# Fitting a minibinder to a DUF1934 protein

A histidine sits on a loop of the target, just after a proline and a glycine, offering a ring that can both pack and hydrogen-bond. The target is a DUF1934 family protein from Savagea, and its partner here is a 76-residue minibinder.

Target: MEQAIQLKIRSLIQHPGHEPMIEYQKVAGTLFKKARSTYIRYDDRMSGEVIQTTLKVSERELVIFRKGAVTMKLPLTIGLRRAATYSNNGMNMQLESEAERLLVRREEDQYSIDVTYHLYANEDKLGTYELALTYTEATK

Starting binder: MESLIDKYKVKYNGVDEASLESILKKILKKFKKYKKDSKILSIYYDEKSKIATLFVRRKDGKIKVFIYYKGKLMFI

Predicted starting complex, target first:
Amino acid sequence: MEQAIQLKIRSLIQHPGHEPMIEYQKVAGTLFKKARSTYIRYDDRMSGEVIQTTLKVSERELVIFRKGAVTMKLPLTIGLRRAATYSNNGMNMQLESEAERLLVRREEDQYSIDVTYHLYANEDKLGTYELALTYTEATK
Amino acid sequence: MESLIDKYKVKYNGVDEASLESILKKILKKFKKYKKDSKILSIYYDEKSKIATLFVRRKDGKIKVFIYYKGKLMFI
């Protein structure tokens, strides 16, 4: 089952040597439920290029897929470093991703997803990221 | 002629200025394709991890972060 949704997104980015950055966006997206997973897809335009982002939400796991100017797969599990991939114009990198916090909440027709995660290249931490999404299921 | 360190207000540790200038030239070469619609505000470099982080202002006024590591430039 597929439906249109409106997403409110807050992104926090924390890197060494810089103050934390917060960005907000409102964007139309698609919600699709299959078996025990919920998929949320939207076009992320914060990079100045269009990157299709898909969130696969399941019971204790969030996988972030990005496709476009970058291609990424970030599996996020609390307390567990997982193999992740990054590609940009034919440049490939093996990364690791680990969730610090993952909250999925529902109140009536309002849903929220809040994840805080880290990215690593080998043993070096690249940064800490927070992604918070809220949406209401569209009514017809 | 302004050094790259001064021009980009580079914060750094664990490396001398001559070596850092060489590293910065490599980073800027990789960043060249974004220069048309982006301006680097500041750079942070850590020699222990060899990671450089670039704070970049986009045409729309938003700030994005680029990461340079092992000759590769990424944005998340």

Every structure and effect on binding described here comes from computational prediction, not laboratory measurement. Each mutant alters the running best, initially the starting binder.

## 1. Valine in place of Phe55

Binder Phe55, on strand 3, rests against target His18 and Met21. Is the valine mutant at least as good as the running best?

Prediction: Yes, it roughly matches it, but is not kept. Valine reaches only His18, suggesting that the large ring is dispensable.

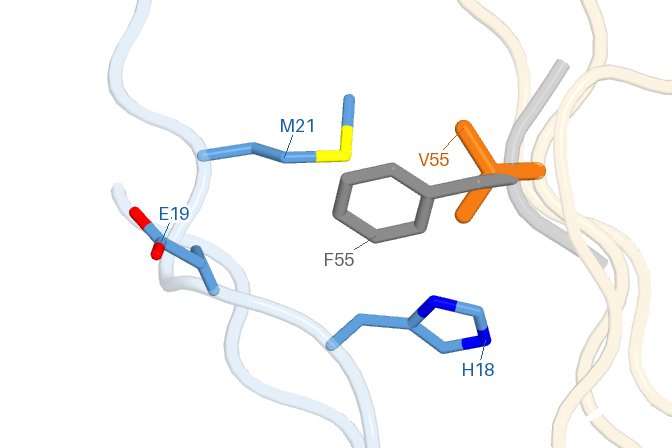
Valine (orange) in place of Phe55 (gray), with target His18 and Met21 (blue). Here and below, any dashes link polar atoms that lie close in one sampled model; some don't hold up in repeat predictions, and the text doesn't count them.

## 2. Leucine in place of Ile67

On strand 4, binder Ile67 touches target His15 and Leu126. Is leucine likely to harm binding?

Prediction: Yes, likely harmful. Leucine keeps both partners, but contacts shift elsewhere, and binder Lys72 loses target Asn92 and Met93. Isoleucine's branching may suit this strand better.

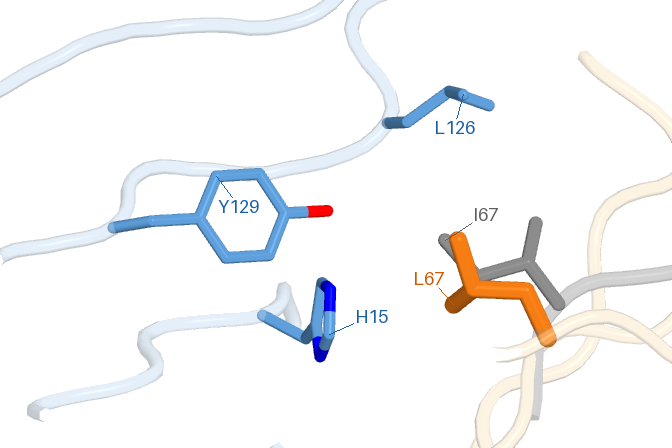
Leucine in place of Ile67, with target His15 and Leu126.

## 3. Methionine in place of Phe75

Phe75, in the binder's tail, meets target Ala69 and Val70, and its backbone hydrogen-bonds to Tyr86. Is methionine an upgrade or a downgrade?

Prediction: A downgrade. The backbone bond survives, but the Ala69 contact goes. A flexible chain probably covers this nonpolar patch less well than a ring.

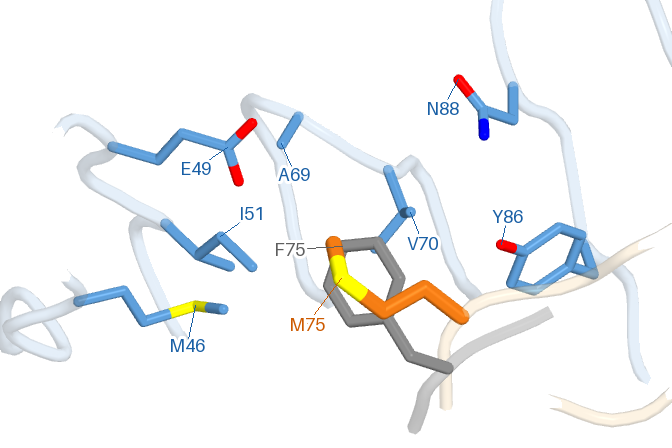
Methionine in place of Phe75, with target Ala69, Val70 and Tyr86.

## 4. Phenylalanine in place of Tyr69

Binder Tyr69, on strand 4, touches target Ala121 and hydrogen-bonds to Asn122 and Asp124. Does phenylalanine enhance affinity, reduce it or leave it alone?

Prediction: It reduces affinity. The ring lies against Ala121 and Asn122, but both hydrogen bonds vanish with the hydroxyl, the likely cause.

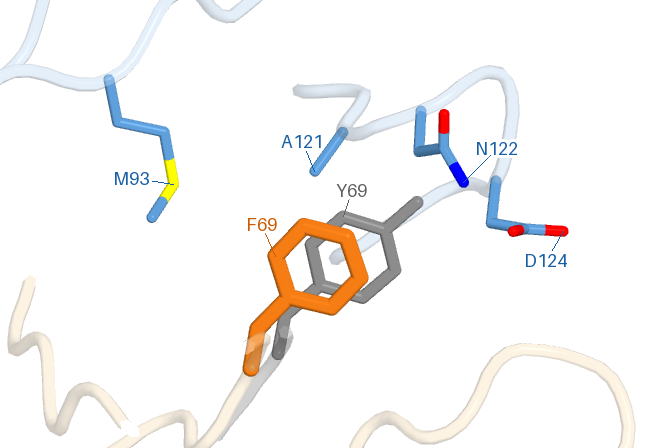
Phenylalanine in place of Tyr69, with target Ala121, Asn122 and Asp124.

## 5. Leucine in place of Phe55, glutamine in place of Tyr69

Binder Phe55 meets target His18 and Met21, while Tyr69 bonds to target Asn122 and Asp124. True or false: this pair of substitutions weakens binding?

Prediction: True, and greatly. The mutant has no reliable placement on the target, so its contacts are unknown. Losing tyrosine is a plausible cause, but the two effects cannot be separated.

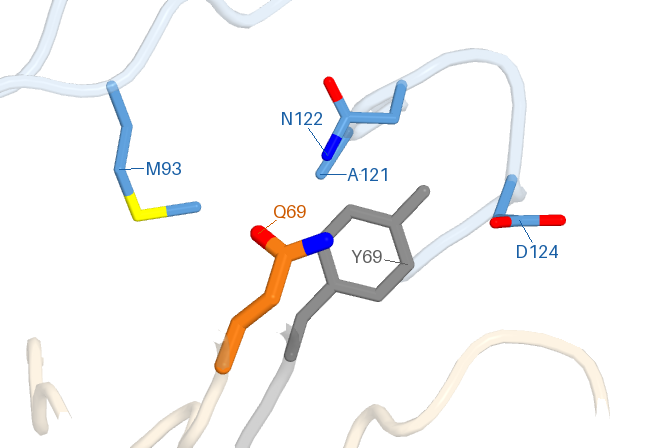
Glutamine in place of Tyr69, with target Asn122 and Asp124.

## 6. Methionine in place of Ile51

Binder Ile51, on strand 3, leans on target Leu126. How does methionine affect binding?

Prediction: Favourably, and this becomes the running best. Methionine keeps Leu126, while binder Thr53 trades its target His15 contact for hydrogen bonds to His18 and the Pro16 backbone. The flexible side chain may let the strand settle against that loop.

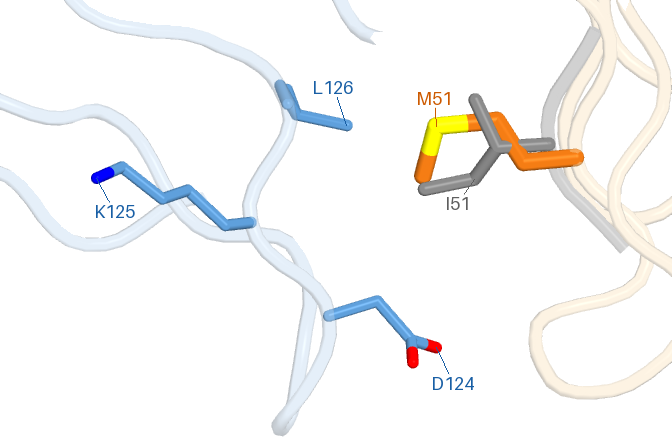
Methionine in place of binder Ile51, with target Asp124 and Leu126.

## 7. Phenylalanine in place of Tyr69, alongside Met51

Binder Tyr69 now hydrogen-bonds to the target's Ala121 backbone as well as Asn122 and Asp124. Does phenylalanine at least equal the running best?

Prediction: No, it falls far short. The ring touches target Met93, Ala121 and Asp124, but packing apparently cannot replace the hydroxyl's bonds. Binder Thr53 also loses its new hydrogen bonds.

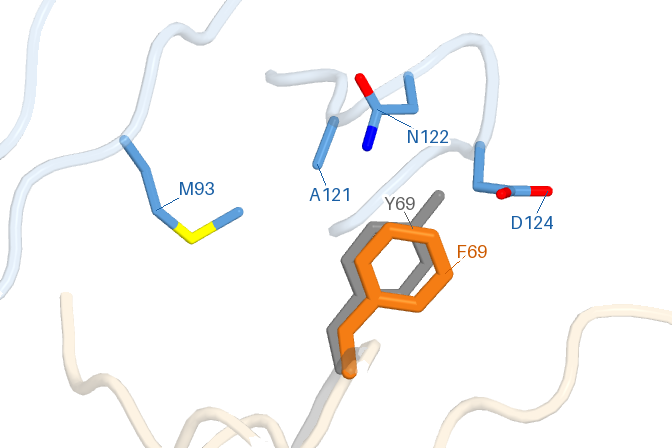
Phenylalanine in place of Tyr69, with target Met93, Ala121, Asn122 and Asp124.

## 8. Methionine in place of Tyr44

Binder Tyr44, on strand 2, lies against target Pro16 and Gly17. Is methionine likely to hurt?

Prediction: Yes, severely. No dependable bound arrangement emerges. Aromatic rings often stack well on proline and glycine, and methionine may lack the flat face needed here.

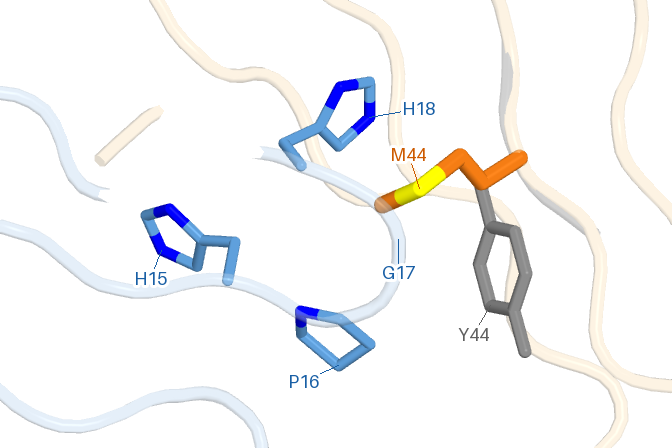
Methionine in place of Tyr44, laid onto the earlier design's pose, with target Pro16 and Gly17.

## 9. Lysine in place of Ile63

Binder Ile63, on strand 4, contacts target Met21. Is lysine a step up or down?

Prediction: A step up, and it is carried forward. Lysine only grazes Met21, so the contacts do not explain the gain.

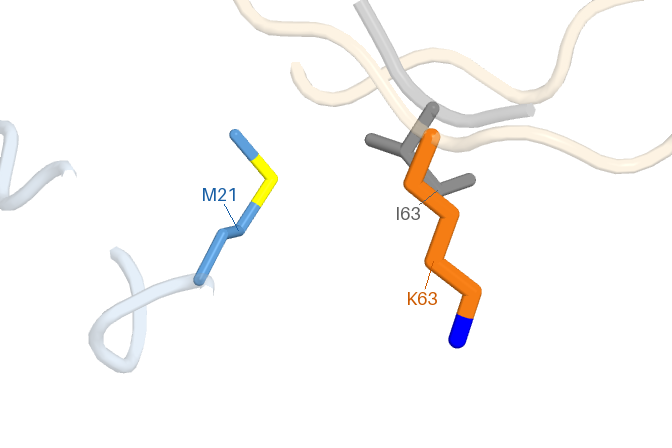
Lysine in place of Ile63, with target Met21.

## 10. Glutamine in place of Ser42, tyrosine in place of Lys64

Binder Ser42, on strand 2, brushes target His18. Binder Lys64, on strand 4, touches target Ser47 and hydrogen-bonds to its backbone. Is the pair affinity-enhancing, reducing or neutral?

Prediction: Affinity-reducing. Glutamine still only brushes His18, while tyrosine meets target Ile13, Met46 and Ser47 without the hydrogen bond. That loss may matter, though neither substitution is tested alone.

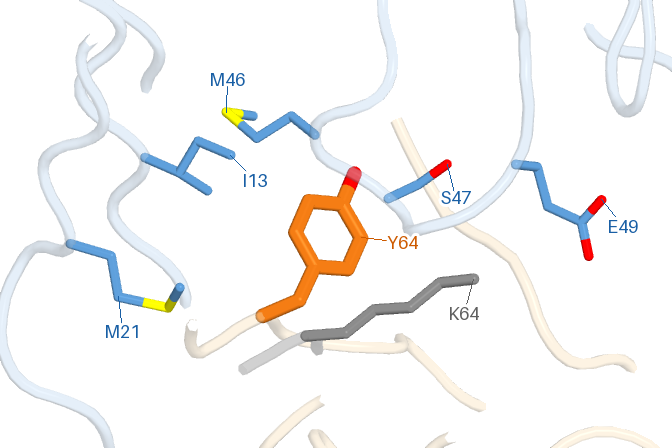
Tyrosine in place of Lys64, with target Ile13, Met46 and Ser47.

## 11. Histidine in place of Ser42

Binder Ser42 scarcely reaches target His18. True or false: histidine here makes a weaker binder?

Prediction: False; binding hardly shifts, and serine stays. Histidine packs against His18 and hydrogen-bonds to it, perhaps gaining only enough to offset the water it displaces.

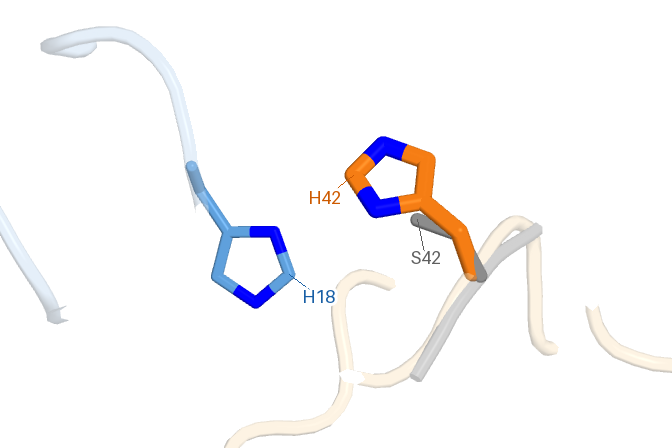
Histidine in place of Ser42, with target His18.

## 12. Phenylalanine in place of Ile76

The binder's terminal Ile76 nestles among target Met72, Tyr86, Leu119 and Tyr129, its backbone bonding to Arg66. What does phenylalanine do to binding?

Prediction: The effect is neutral, and isoleucine stays. The ring keeps all those partners except Tyr129, suggesting that the pocket accepts more than one hydrophobic shape.

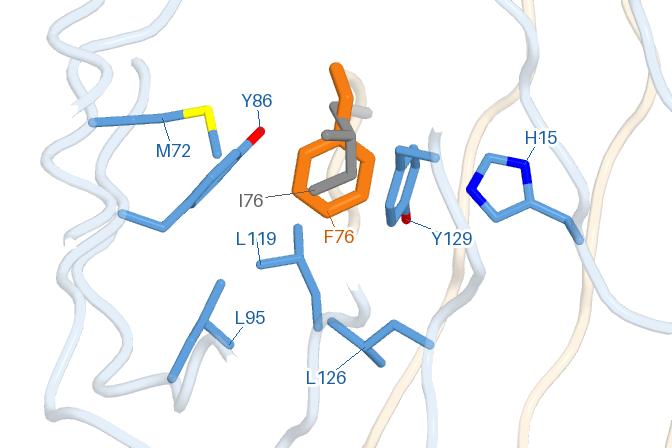
Phenylalanine in place of Ile76, with target Met72, Tyr86, Leu119 and Tyr129.

## 13. Alanine in place of Val65

Binder Val65, on strand 4, touches target His15 and Met21. Does alanine meet the bar set by the running best?

Prediction: Yes, it surpasses it and is kept. Alanine touches only Met21, but binder Ser42 and Tyr44 now engage target His18, and binder Thr53 regains target His15. Less bulk may let the target loop fit more snugly.

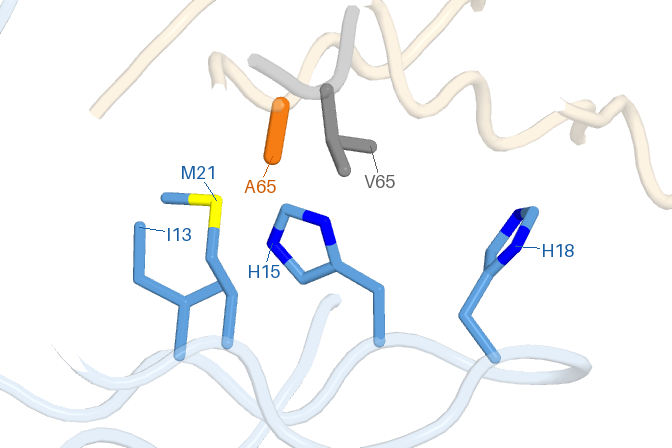
Alanine in place of Val65, with target His15, His18 and Met21.

## 14. Phenylalanine in place of Ile76, alongside Ala65

Binder Ile76 still sits among target Met72, Tyr86, Leu119 and Tyr129. Is phenylalanine likely to be harmful in this setting?

Prediction: No, likely neutral, and it is not adopted. The ring gives up Leu119 and Tyr129 for target His15, apparently an even trade.

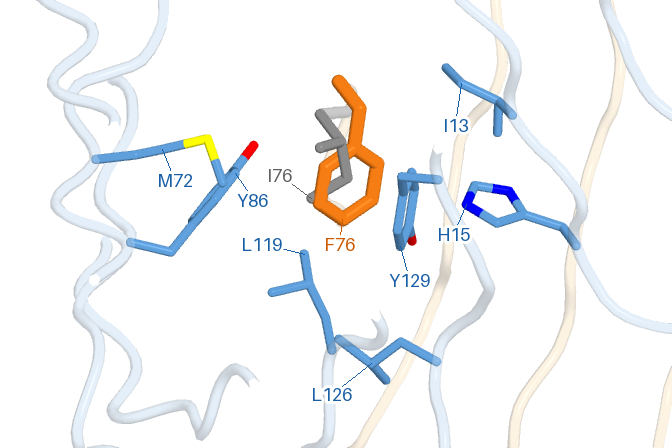
Phenylalanine in place of Ile76, with target His15, Met72 and Tyr86.

## 15. Serine in place of Tyr44

Binder Tyr44 now spans target Pro16, Gly17 and His18. Is serine an upgrade or a downgrade?

Prediction: A large downgrade. Serine touches His18 and bonds to the Pro16 backbone, but packing against Pro16 and Gly17 disappears, and binder Thr53 loses hydrogen bonds to that loop. As with methionine, the missing ring seems responsible.

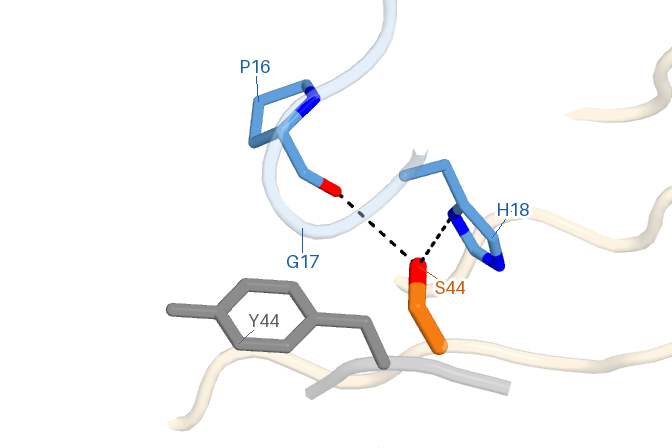
Serine in place of Tyr44, with target Pro16, Gly17 and His18.

## 16. Valine in place of Phe55, aspartate in place of Lys70

Binder Phe55 contacts target His18 and Met21, while Lys70, on a binder loop, skims target Asn122. Does the pair raise affinity, lower it or neither?

Prediction: It raises affinity, and both are kept. Valine holds both partners, and aspartate makes no consistent target contact, leaving the gain unexplained. Valine alone is neutral in mutant 1, but the binder has since changed, so neither substitution can claim the credit.

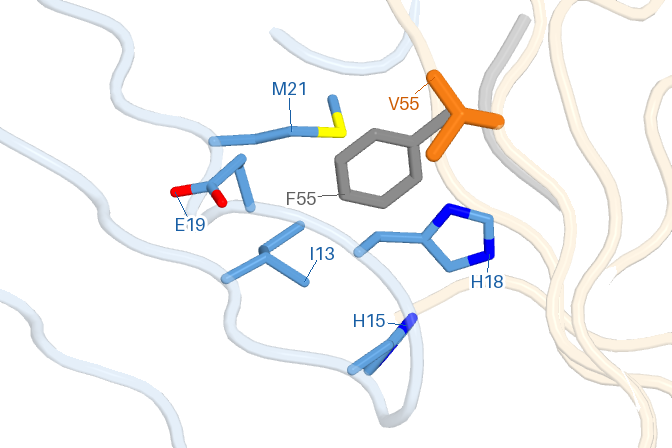
Valine in place of Phe55, with target His18 and Met21.

## 17. Isoleucine in place of Leu54

Binder Leu54, on strand 3, makes only glancing contact with target His18. True or false: isoleucine weakens binding?

Prediction: False; little changes, and leucine stays. Isoleucine is equally peripheral, which probably explains the indifference.

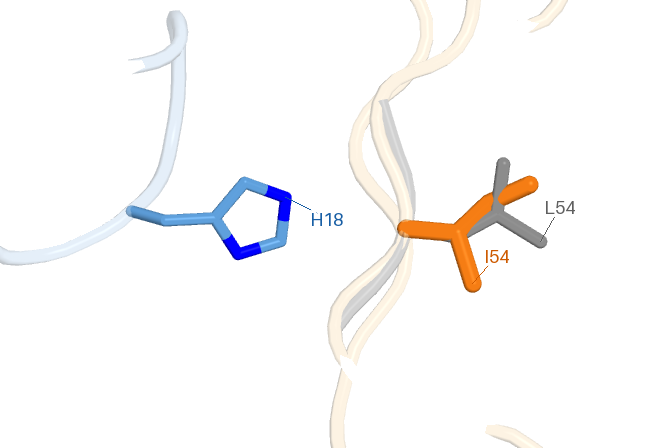
Isoleucine in place of Leu54, with target His18.

## What this target wants

The overall best is mutant 16, carrying Met51, Val55, Lys63, Ala65 and Asp70. It is predicted to bind far better than the start, with a confidently modelled interface.

Final binder: MESLIDKYKVKYNGVDEASLESILKKILKKFKKYKKDSKILSIYYDEKSKMATLVVRRKDGKKKAFIYYDGKLMFI

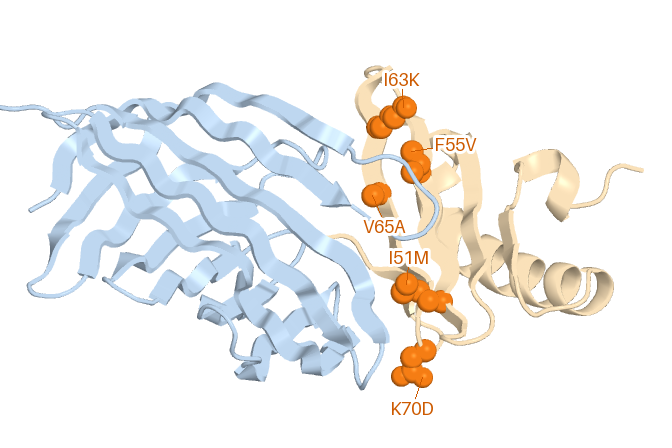
The final complex, with the target pale blue, the binder pale orange and side chains that differ from the start as orange spheres.

Above all, the predictions favor two binder tyrosines. Tyr44 lays its ring along the target loop from Pro16 to His18, and Tyr69 offers its hydroxyl to target Asn122 and Asp124. Near them, the preference is for flexible methionine at binder position 51, small alanine at 65 and isoleucine over leucine at 67, with Thr53 hydrogen-bonding to the target's His18 loop. Binder Lys63 and the pairing of Val55 with Asp70 are also favored, for unclear reasons.

In the binder's tail, the predictions favor an aromatic ring at 75 and accept either isoleucine or phenylalanine at 76. They argue against removing the rings at 44 and 75, dropping the hydroxyl at 69, or combining Gln42 with Tyr64.